Q: The target is the bacterial ATP synthase epsilon chain: MANLFPFEVHTPYRRFFSDEVEAIALTLIDGEAAVYANHSAFTAPVCACALRIKGKDGTWKTAFTAEGVLEVKNHKTVLMSDAAEWPEEIDYERAKAAKERAEKTLAQGGMKFETDNASSSFKRAAVRMKVREIGNSQKNT

The starting minibinder is: DDEAAYRRLQQLRSRVWRVAASGDSEESKAEMRRLAKELLRIAERNGIAGFPYRGVRSVLSWAKYMGVELSEKERQLLERVEEAERRQ

Structure prediction before any mutation:
Amino acid sequence: MANLFPFEVHTPYRRFFSDEVEAIALTLIDGEAAVYANHSAFTAPVCACALRIKGKDGTWKTAFTAEGVLEVKNHKTVLMSDAAEWPEEIDYERAKAAKERAEKTLAQGGMKFETDNASSSFKRAAVRMKVREIGNSQKNT
Amino acid sequence: DDEAAYRRLQQLRSRVWRVAASGDSEESKAEMRRLAKELLRIAERNGIAGFPYRGVRSVLSWAKYMGVELSEKERQLLERVEEAERRQ
């Protein structure tokens, strides 16, 4: 039996996830990371990414997460994210349109904060599309 | 200026996430109240039209989630930025 730990994901609108899990994988500000039971404590900023959760049944699920913070503490791991979505909750066409708008803004250029904001929007949209595609693929297998 | 406001807003977002992660104590709510007030001052000083409103949404929506009572101005600002984001 794999070691489990409690994992929660909160957004400003709901508790997105709360269960015991075997592992999580996500992109922190400094790179890819995986967290298992008994991992040492840390707190780190999270990039918009595909959040992968290995549940107590041993299977991996994928969700979209926006930017936020991951807090790993003794016996508790919490992700506070500005947004989180399961694949079936993602509007692919809206994400595609958002990606295209961000691309146009980046191509036009501008002040640093404008391009930083557009780059972040591009990343969130691209990850949403990828997560939706992963969900579609899993349904078809 | 707009660069300084953007930089300050990113600092506020980062702090908001950490405060929310620490729990819903009275100390956490008081800090969240302070962060929301600072955000409103930045938004009023810099205007919304040229301001990256994702950070505004983040700070105010987390404050609301934590049970902090938003002022009328803060509620109106949050509603405006949520509507703008839905249209895009």
């Amino acid at each position: 039996m794999a070691n489990l730990f409690p994992f929660e994901v909160h957004t400003p609108y709901r508790r997105f996830f709360s269960d015991e899990v075997e592992a999580i994988a996500l992109t922190l500000i400094d790179g890819e990371a995986a967290v298992y039971a008994n991992h040492s404590a840390f707190t780190a900023p999270v990039c918009a990414c595909a959040l992968r959760i290995k549940g107590k049944d041993g299977t991996w699920k994928t969700a979209f997460t926006a930017e936020g913070v991951l807090e790993v503490k003794n016996h508790k791991t919490v992700l506070m994210s500005d947004a989180a979505e399961w694949p079936e909750e993602i509007d692919y066409e809206r994400a595609k349109a958002a990606k295209e708008r961000a691309e146009k803004t980046l191509a036009q250029g501008g002040m640093k904060f404008e391009t930083d904001n557009a780059s972040s929007s591009f990343k969130r949209a691209a990850v949403r599309m990828k997560v939706r595609e992963i969900g579609n693929s899993q349904k078809n297998t | 200026d707009d660069e300084a406001a953007y930089r300050r807003l990113q600092q506020l977002r980062s702090r908001v996430w950490r405060v929310a992660a620490s729990g819903d104590s009275e100390e956490s709510k008081a800090e969240m109240r302070r962060l929301a007030k600072e955000l409103l001052r930045i938004a009023e000083r810099n205007g919304i039209a040229g301001f990256p409103y994702r950070g505004v949404r983040s700070v105010l929506s987390w404050a609301k989630y934590m049970g902090v009572e938003l002022s009328e101005k803060e509620r109106q600002l949050l509603e405006r930025v949520e509507e703008a984001e839905r249209r895009q």

A: All structures and binding changes here are computed, not measured in the lab.

Q: With the starting binder as the reference, what do R18I and W62V do? Arg18 in helix 1 grazes the target's Thr43, Pro45 and Val69. Trp62 in helix 3 lies against the target's His10, Thr11, Pro12, Met80 and Ser81, and hydrogen-bonds to Asp82.

A: Predicted binding is sharply reduced, and no reliable pose emerges. Losing tryptophan's broad ring is the likelier cause, though the swaps are not separated.

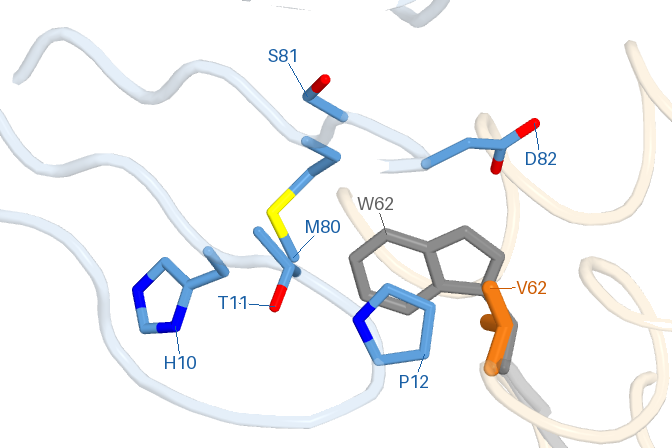
W62V laid onto the starting pose near the target's His10, Pro12, Met80 and Asp82, with the old side chain gray, the new one orange and target residues blue. Only one of the repeated predictions is pictured each time, with dashes for its possible hydrogen bonds; the discussion ignores those that don't recur across predictions.

Q: What about A21F and Q88Y? Ala21 in helix 1 touches the target's Met80, while the terminal Gln88 skims its Arg94 and Arg101.

A: The pair is computed to be strongly unfavorable. Phe21 reaches the target's Val69, Glu71, Val78 and Met80, and Tyr88 meets Arg94 and Ala98, with a backbone hydrogen bond to Arg101. The binder's Tyr65 stops packing on His10. Added bulk may disturb the fit, but neither swap can be singled out.

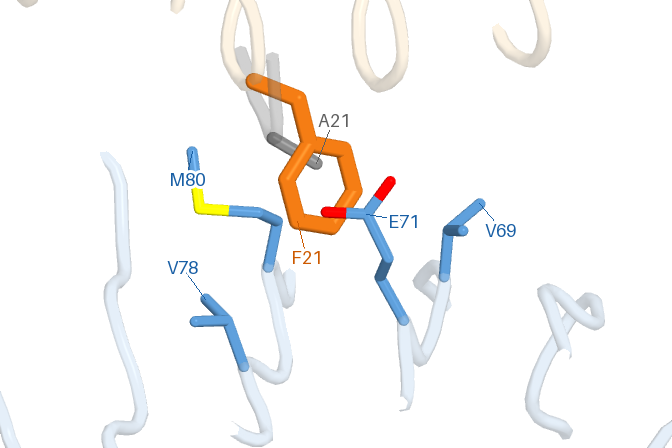
A21F beside the target's Val69, Glu71, Val78 and Met80.

Q: Asp2, early in helix 1, rests on Phe113 in a target helix. How does D2Y fare?

A: Predicted binding is essentially unchanged. Tyr2 touches the same phenylalanine, so a ring seems to add little here.

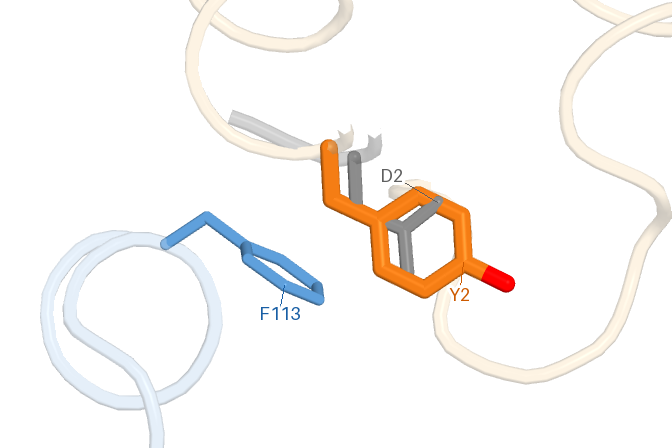
D2Y beside the target's Phe113.

Q: And E3V with R18Y? Glu3 contacts the target's Met111 and Phe113 and hydrogen-bonds to the backbone of Lys112 and Phe113. Arg18 has only its glancing contacts.

A: The design is computed to be about neutral. Val3 has no lasting contact, while Tyr18 settles against the target's Thr43 and Val69. Both positions may be tolerant, or a gain may offset a loss.

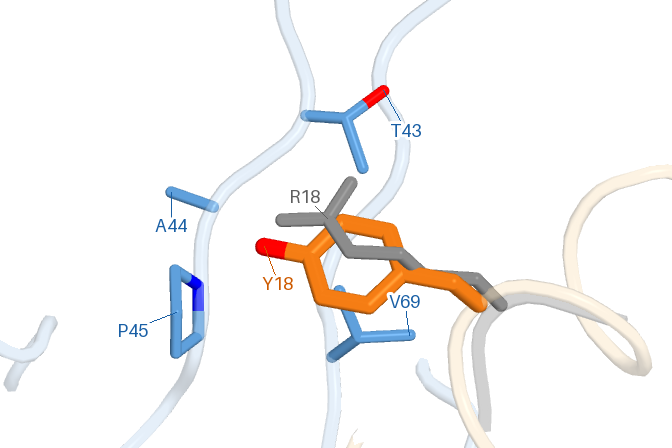
R18Y near the target's Thr43, Pro45 and Val69.

Q: Glu82 in the binder's helix 4 hydrogen-bonds to Tyr13 in a target loop. What does E82N do?

A: It leaves predicted binding about level. The shorter Asn82 loses touch with Tyr13, as does the binder's Arg57, but Ser61 gains a hydrogen bond to it. The original bond appears dispensable.

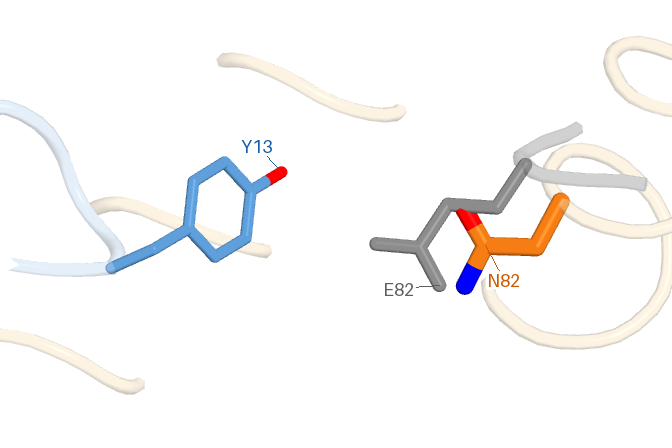
E82N near the target's Tyr13.

Q: Arg54 in helix 3 lies against the target's Arg124, positive beside positive. What happens with R54E?

A: This swap is predicted to boost binding, and the design becomes the reference. Glu54 forms a salt bridge with Arg124. The binder's Tyr65 shifts its packing from His10 to Met80, and Arg57 leaves Tyr13. Glutamate may fit this spot better than arginine, though the contacts do not establish charge as the cause.

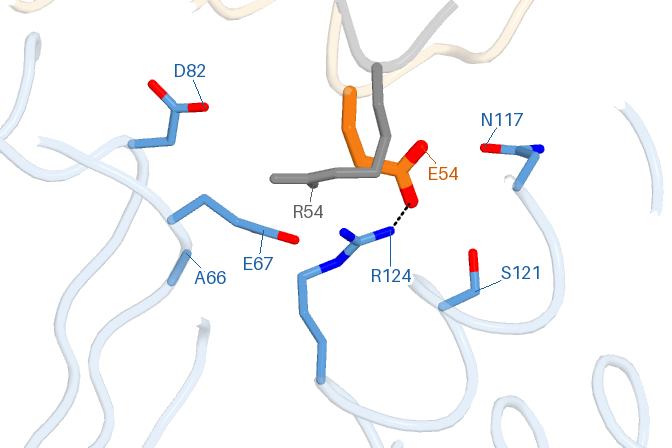
R54E near the target's Glu67, Asp82 and Arg124.

Q: How about D2H and A20W? Asp2 rests on the target's Phe113, and Ala20 in helix 1 only brushes Met80.

A: Together they are predicted to diminish binding. His2 keeps its contact, and Trp20 lies on the target's His10 and Met80. The binder's Tyr65 moves from Met80 toward Thr11, Arg14 and Arg15. Crowding by tryptophan is plausible but unproven.

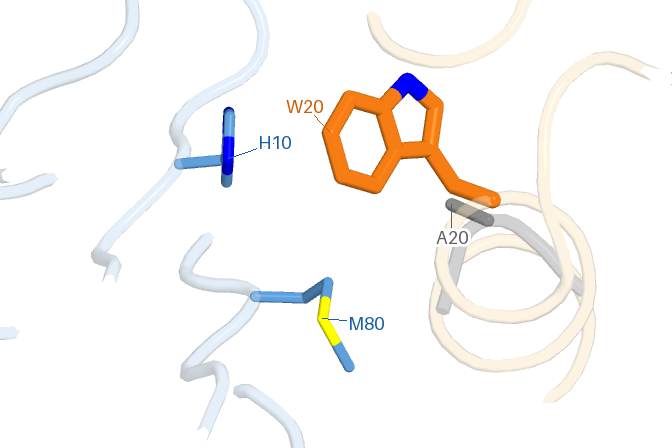
A20W beside the target's His10 and Met80.

Q: What of W17F and E82Y? Trp17 in helix 1 covers the target's Glu67, Gly68, Val69 and Asp82, and hydrogen-bonds to Asp82. The binder's Glu82 bonds to Tyr13.

A: Predicted binding is reduced. Phe17 covers the same residues but lacks the ring NH to donate a hydrogen bond, and Tyr82 hardly reaches Tyr13. Since E82N was tolerated, suspicion falls mainly on losing Trp17.

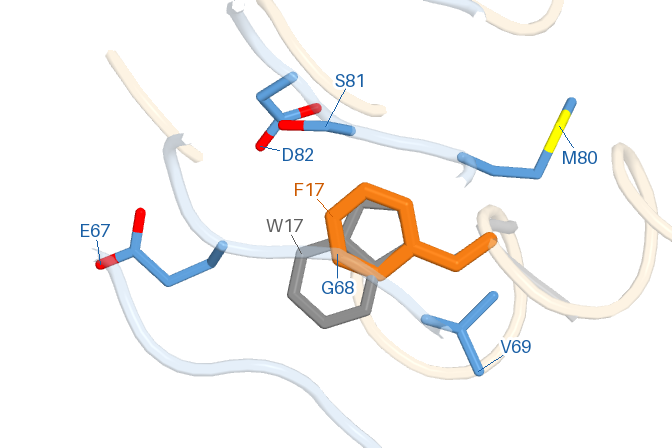
W17F near the target's Glu67, Gly68, Val69 and Asp82.

Q: What does W62Q do alone? Trp62 spans the target's His10 to Pro12 and Met80 to Asp82.

A: It is computed to be highly unfavorable, with no trustworthy pose. Glutamine can donate hydrogen bonds, but presumably cannot replace the large, flat surface bridging those two stretches.

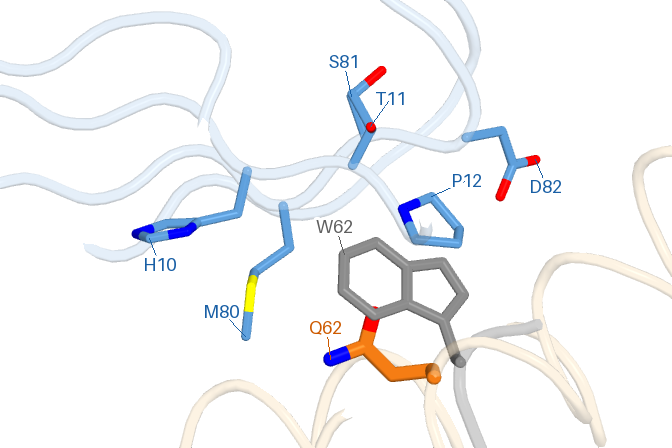
W62Q near the target's His10, Pro12, Met80 and Asp82.

Q: And W17T with Y65M? Trp17 lies over the target's Glu67 to Val69 and bonds to Asp82. Tyr65 in helix 3 touches its Pro12 and Met80.

A: The combination is computed to be unfavorable. Thr17 retains only Val69, and Met65 only Pro12. Replacing both rings probably leaves too little surface covered, though each swap's share is unknown.

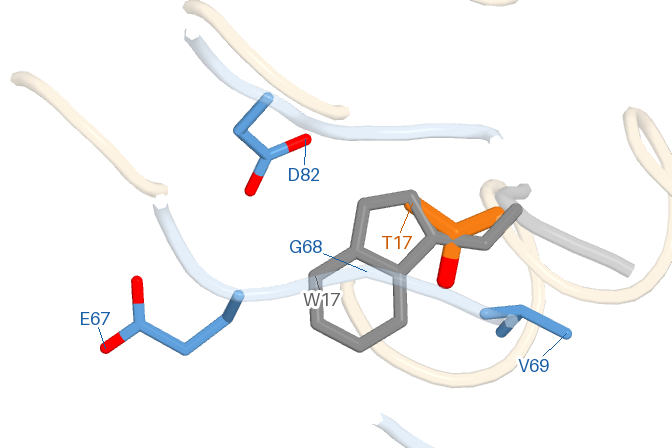
W17T near the target's Glu67, Gly68, Val69 and Asp82.

Q: Tyr6 in helix 1 sits against the target's Phe113, Asp116 and Asn117, and hydrogen-bonds to the Asn117 backbone. What about Y6F?

A: Predicted binding barely moves. Phe6 keeps the packing without the hydrogen bond, suggesting that the hydroxyl contributes little.

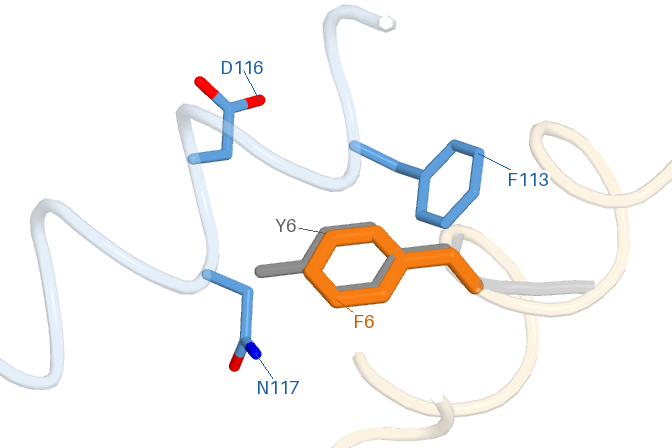
Y6F beside the target's Phe113, Asp116 and Asn117.

Q: How do D2V and E54Y fare? Asp2 touches the target's Phe113, and Glu54 forms the salt bridge with Arg124.

A: They make no clear difference to predicted binding. Val2 stays on Phe113, while Tyr54 leans on the target's Asp82 and Arg124. Packing may substitute for the salt bridge.

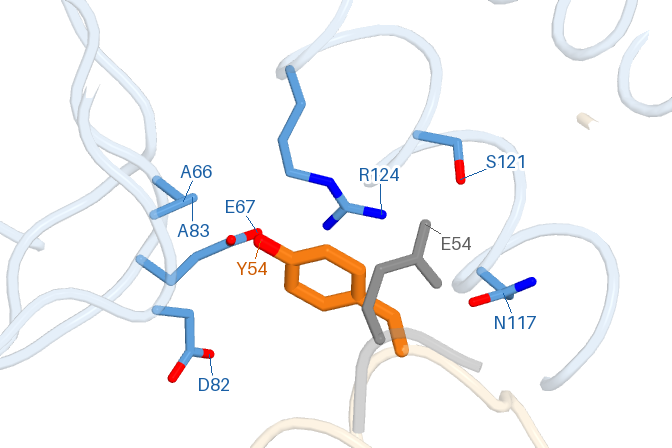
E54Y near the target's Glu67, Asp82 and Arg124.

Q: What about P52M and S61A, both in helix 3? Pro52 touches the target's Asn117, and Ser61 its Pro12 and Tyr13.

A: Predicted binding is improved, making this the new reference, with R54E retained. Met52 has no persistent target contact, and Ala61 keeps both of serine's. The binder's Phe51 now meets Phe113, Ala20 meets Met80, and Tyr65 meets Arg14. Alanine favors helices and may suit the neighboring rings, while removing proline may let Phe51 settle. Neither swap can take the credit alone.

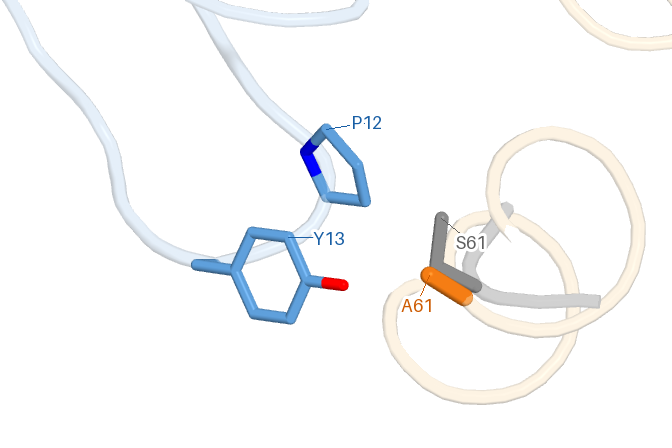
S61A beside the target's Pro12 and Tyr13.

Q: What follows from E3D and W17I? Glu3 touches the target's Phe113 and bonds to its backbone. Trp17 still covers Glu67 to Val69 and bonds to Asp82.

A: These swaps are predicted to diminish binding. Asp3 keeps only the packing. Ile17 contacts Gly68, Val69 and Met80 but not Asp82, and the binder's Arg13 loses a salt bridge to Glu67. Every design replacing Trp17 has fallen back, which implicates it, although each carried another swap.

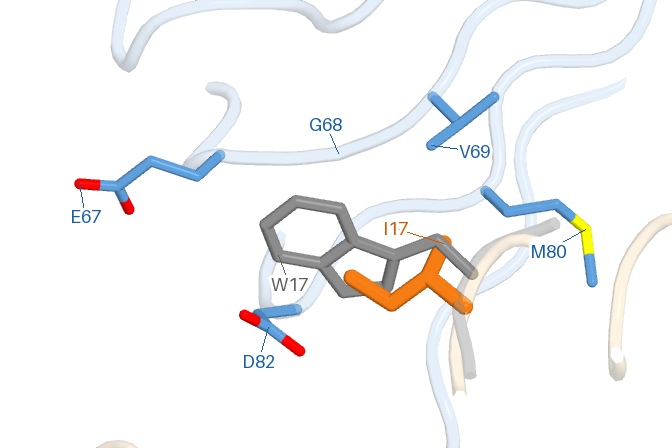
W17I near the target's Gly68, Val69, Met80 and Asp82.

Q: And E54K with R86M? Glu54 pairs with the target's Arg124, while Arg86 in helix 4 grazes its Arg94.

A: Predicted binding holds roughly steady. Lys54 puts a positive charge beside Arg124 again, Met86 only skims Arg94, and the binder's Arg57 and Glu82 pack against Tyr13. Simple charge pairing therefore does not explain position 54, unless other changes compensate here.

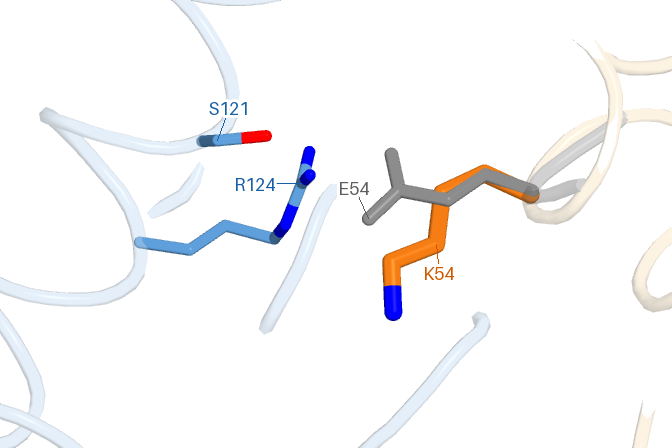
E54K near the target's Ser121 and Arg124.

Q: What do D2P and K64R do? Asp2 rests on the target's Phe113, and Lys64 in helix 3 has no consistent contact.

A: Their computed effect is negligible. Pro2 keeps the contact, and Arg64 just reaches the target's Tyr13. Proline is often tolerated at the start of a helix, and both sites seem peripheral.

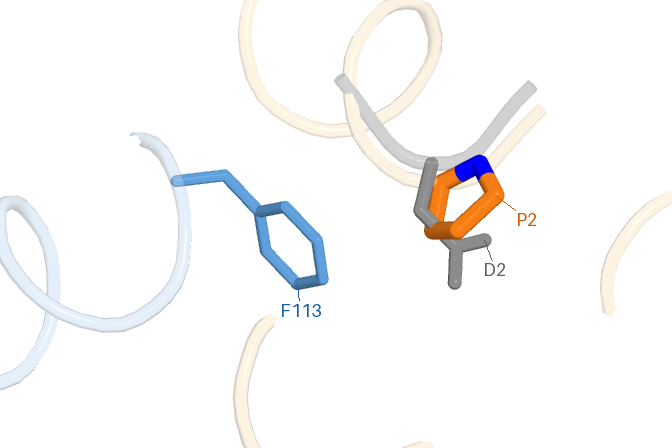
D2P beside the target's Phe113.

Q: What about W62L? Trp62 contacts the target's His10 to Pro12, Met80 and Ser81, and bonds to Asp82.

A: Predicted binding is reduced. Leu62 touches only Pro12, with no bond to Asp82. Being hydrophobic is apparently not enough without tryptophan's reach and ring NH.

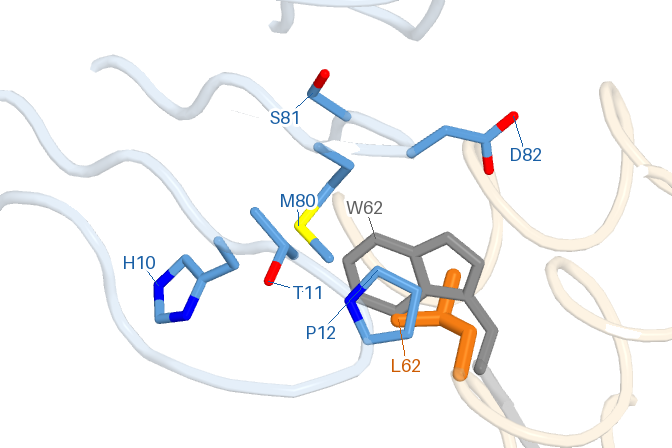
W62L near the target's His10, Pro12, Met80 and Asp82.

Q: Which design is best overall?

A: The reference carrying R54E, P52M and S61A, which has a confidently modelled interface and better predicted binding than the start: DDEAAYRRLQQLRSRVWRVAASGDSEESKAEMRRLAKELLRIAERNGIAGFMYEGVRSVLAWAKYMGVELSEKERQLLERVEEAERRQ

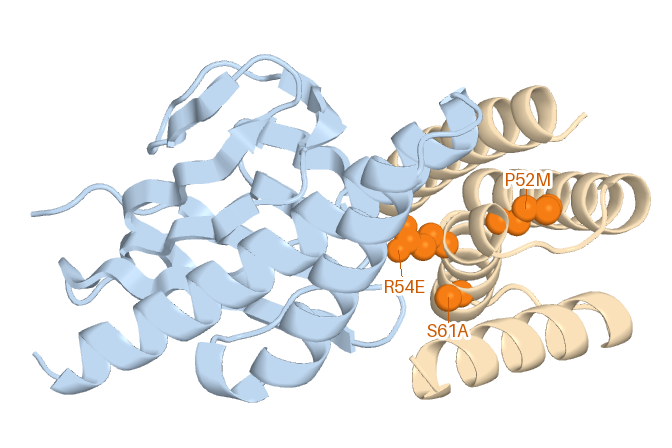
The whole final complex, with the target pale blue, the binder pale orange and side chains that differ from the start as orange spheres.

Q: What does this target want from a binder?

A: The predictions favor two tryptophans, both hydrogen-bonded to the target's Asp82. Trp62, the best supported, covers His10 to Pro12, Met80 and Ser81, while Trp17 covers Glu67 to Val69. In the best model, the binder's Arg13 forms salt bridges with Glu67 and Asp82, and Ser58 also bonds to Asp82, though neither was varied.

Around this core, the favored design has a small Ala61, combined with Met52, and an aromatic Tyr65 against the target's Pro12 and Tyr13. Binder rings at 6 and 51 meet Phe113, and either tyrosine or phenylalanine serves at 6. Glutamate is preferred to arginine at 54, although tyrosine and lysine hold level in paired swaps. Binder positions 2, 64 and 86 appear permissive, and 82 accepts asparagine.

The predictions argue against shrinking either tryptophan and, more tentatively, against large rings at binder positions 20 and 21, where extra contacts came with weaker predicted binding.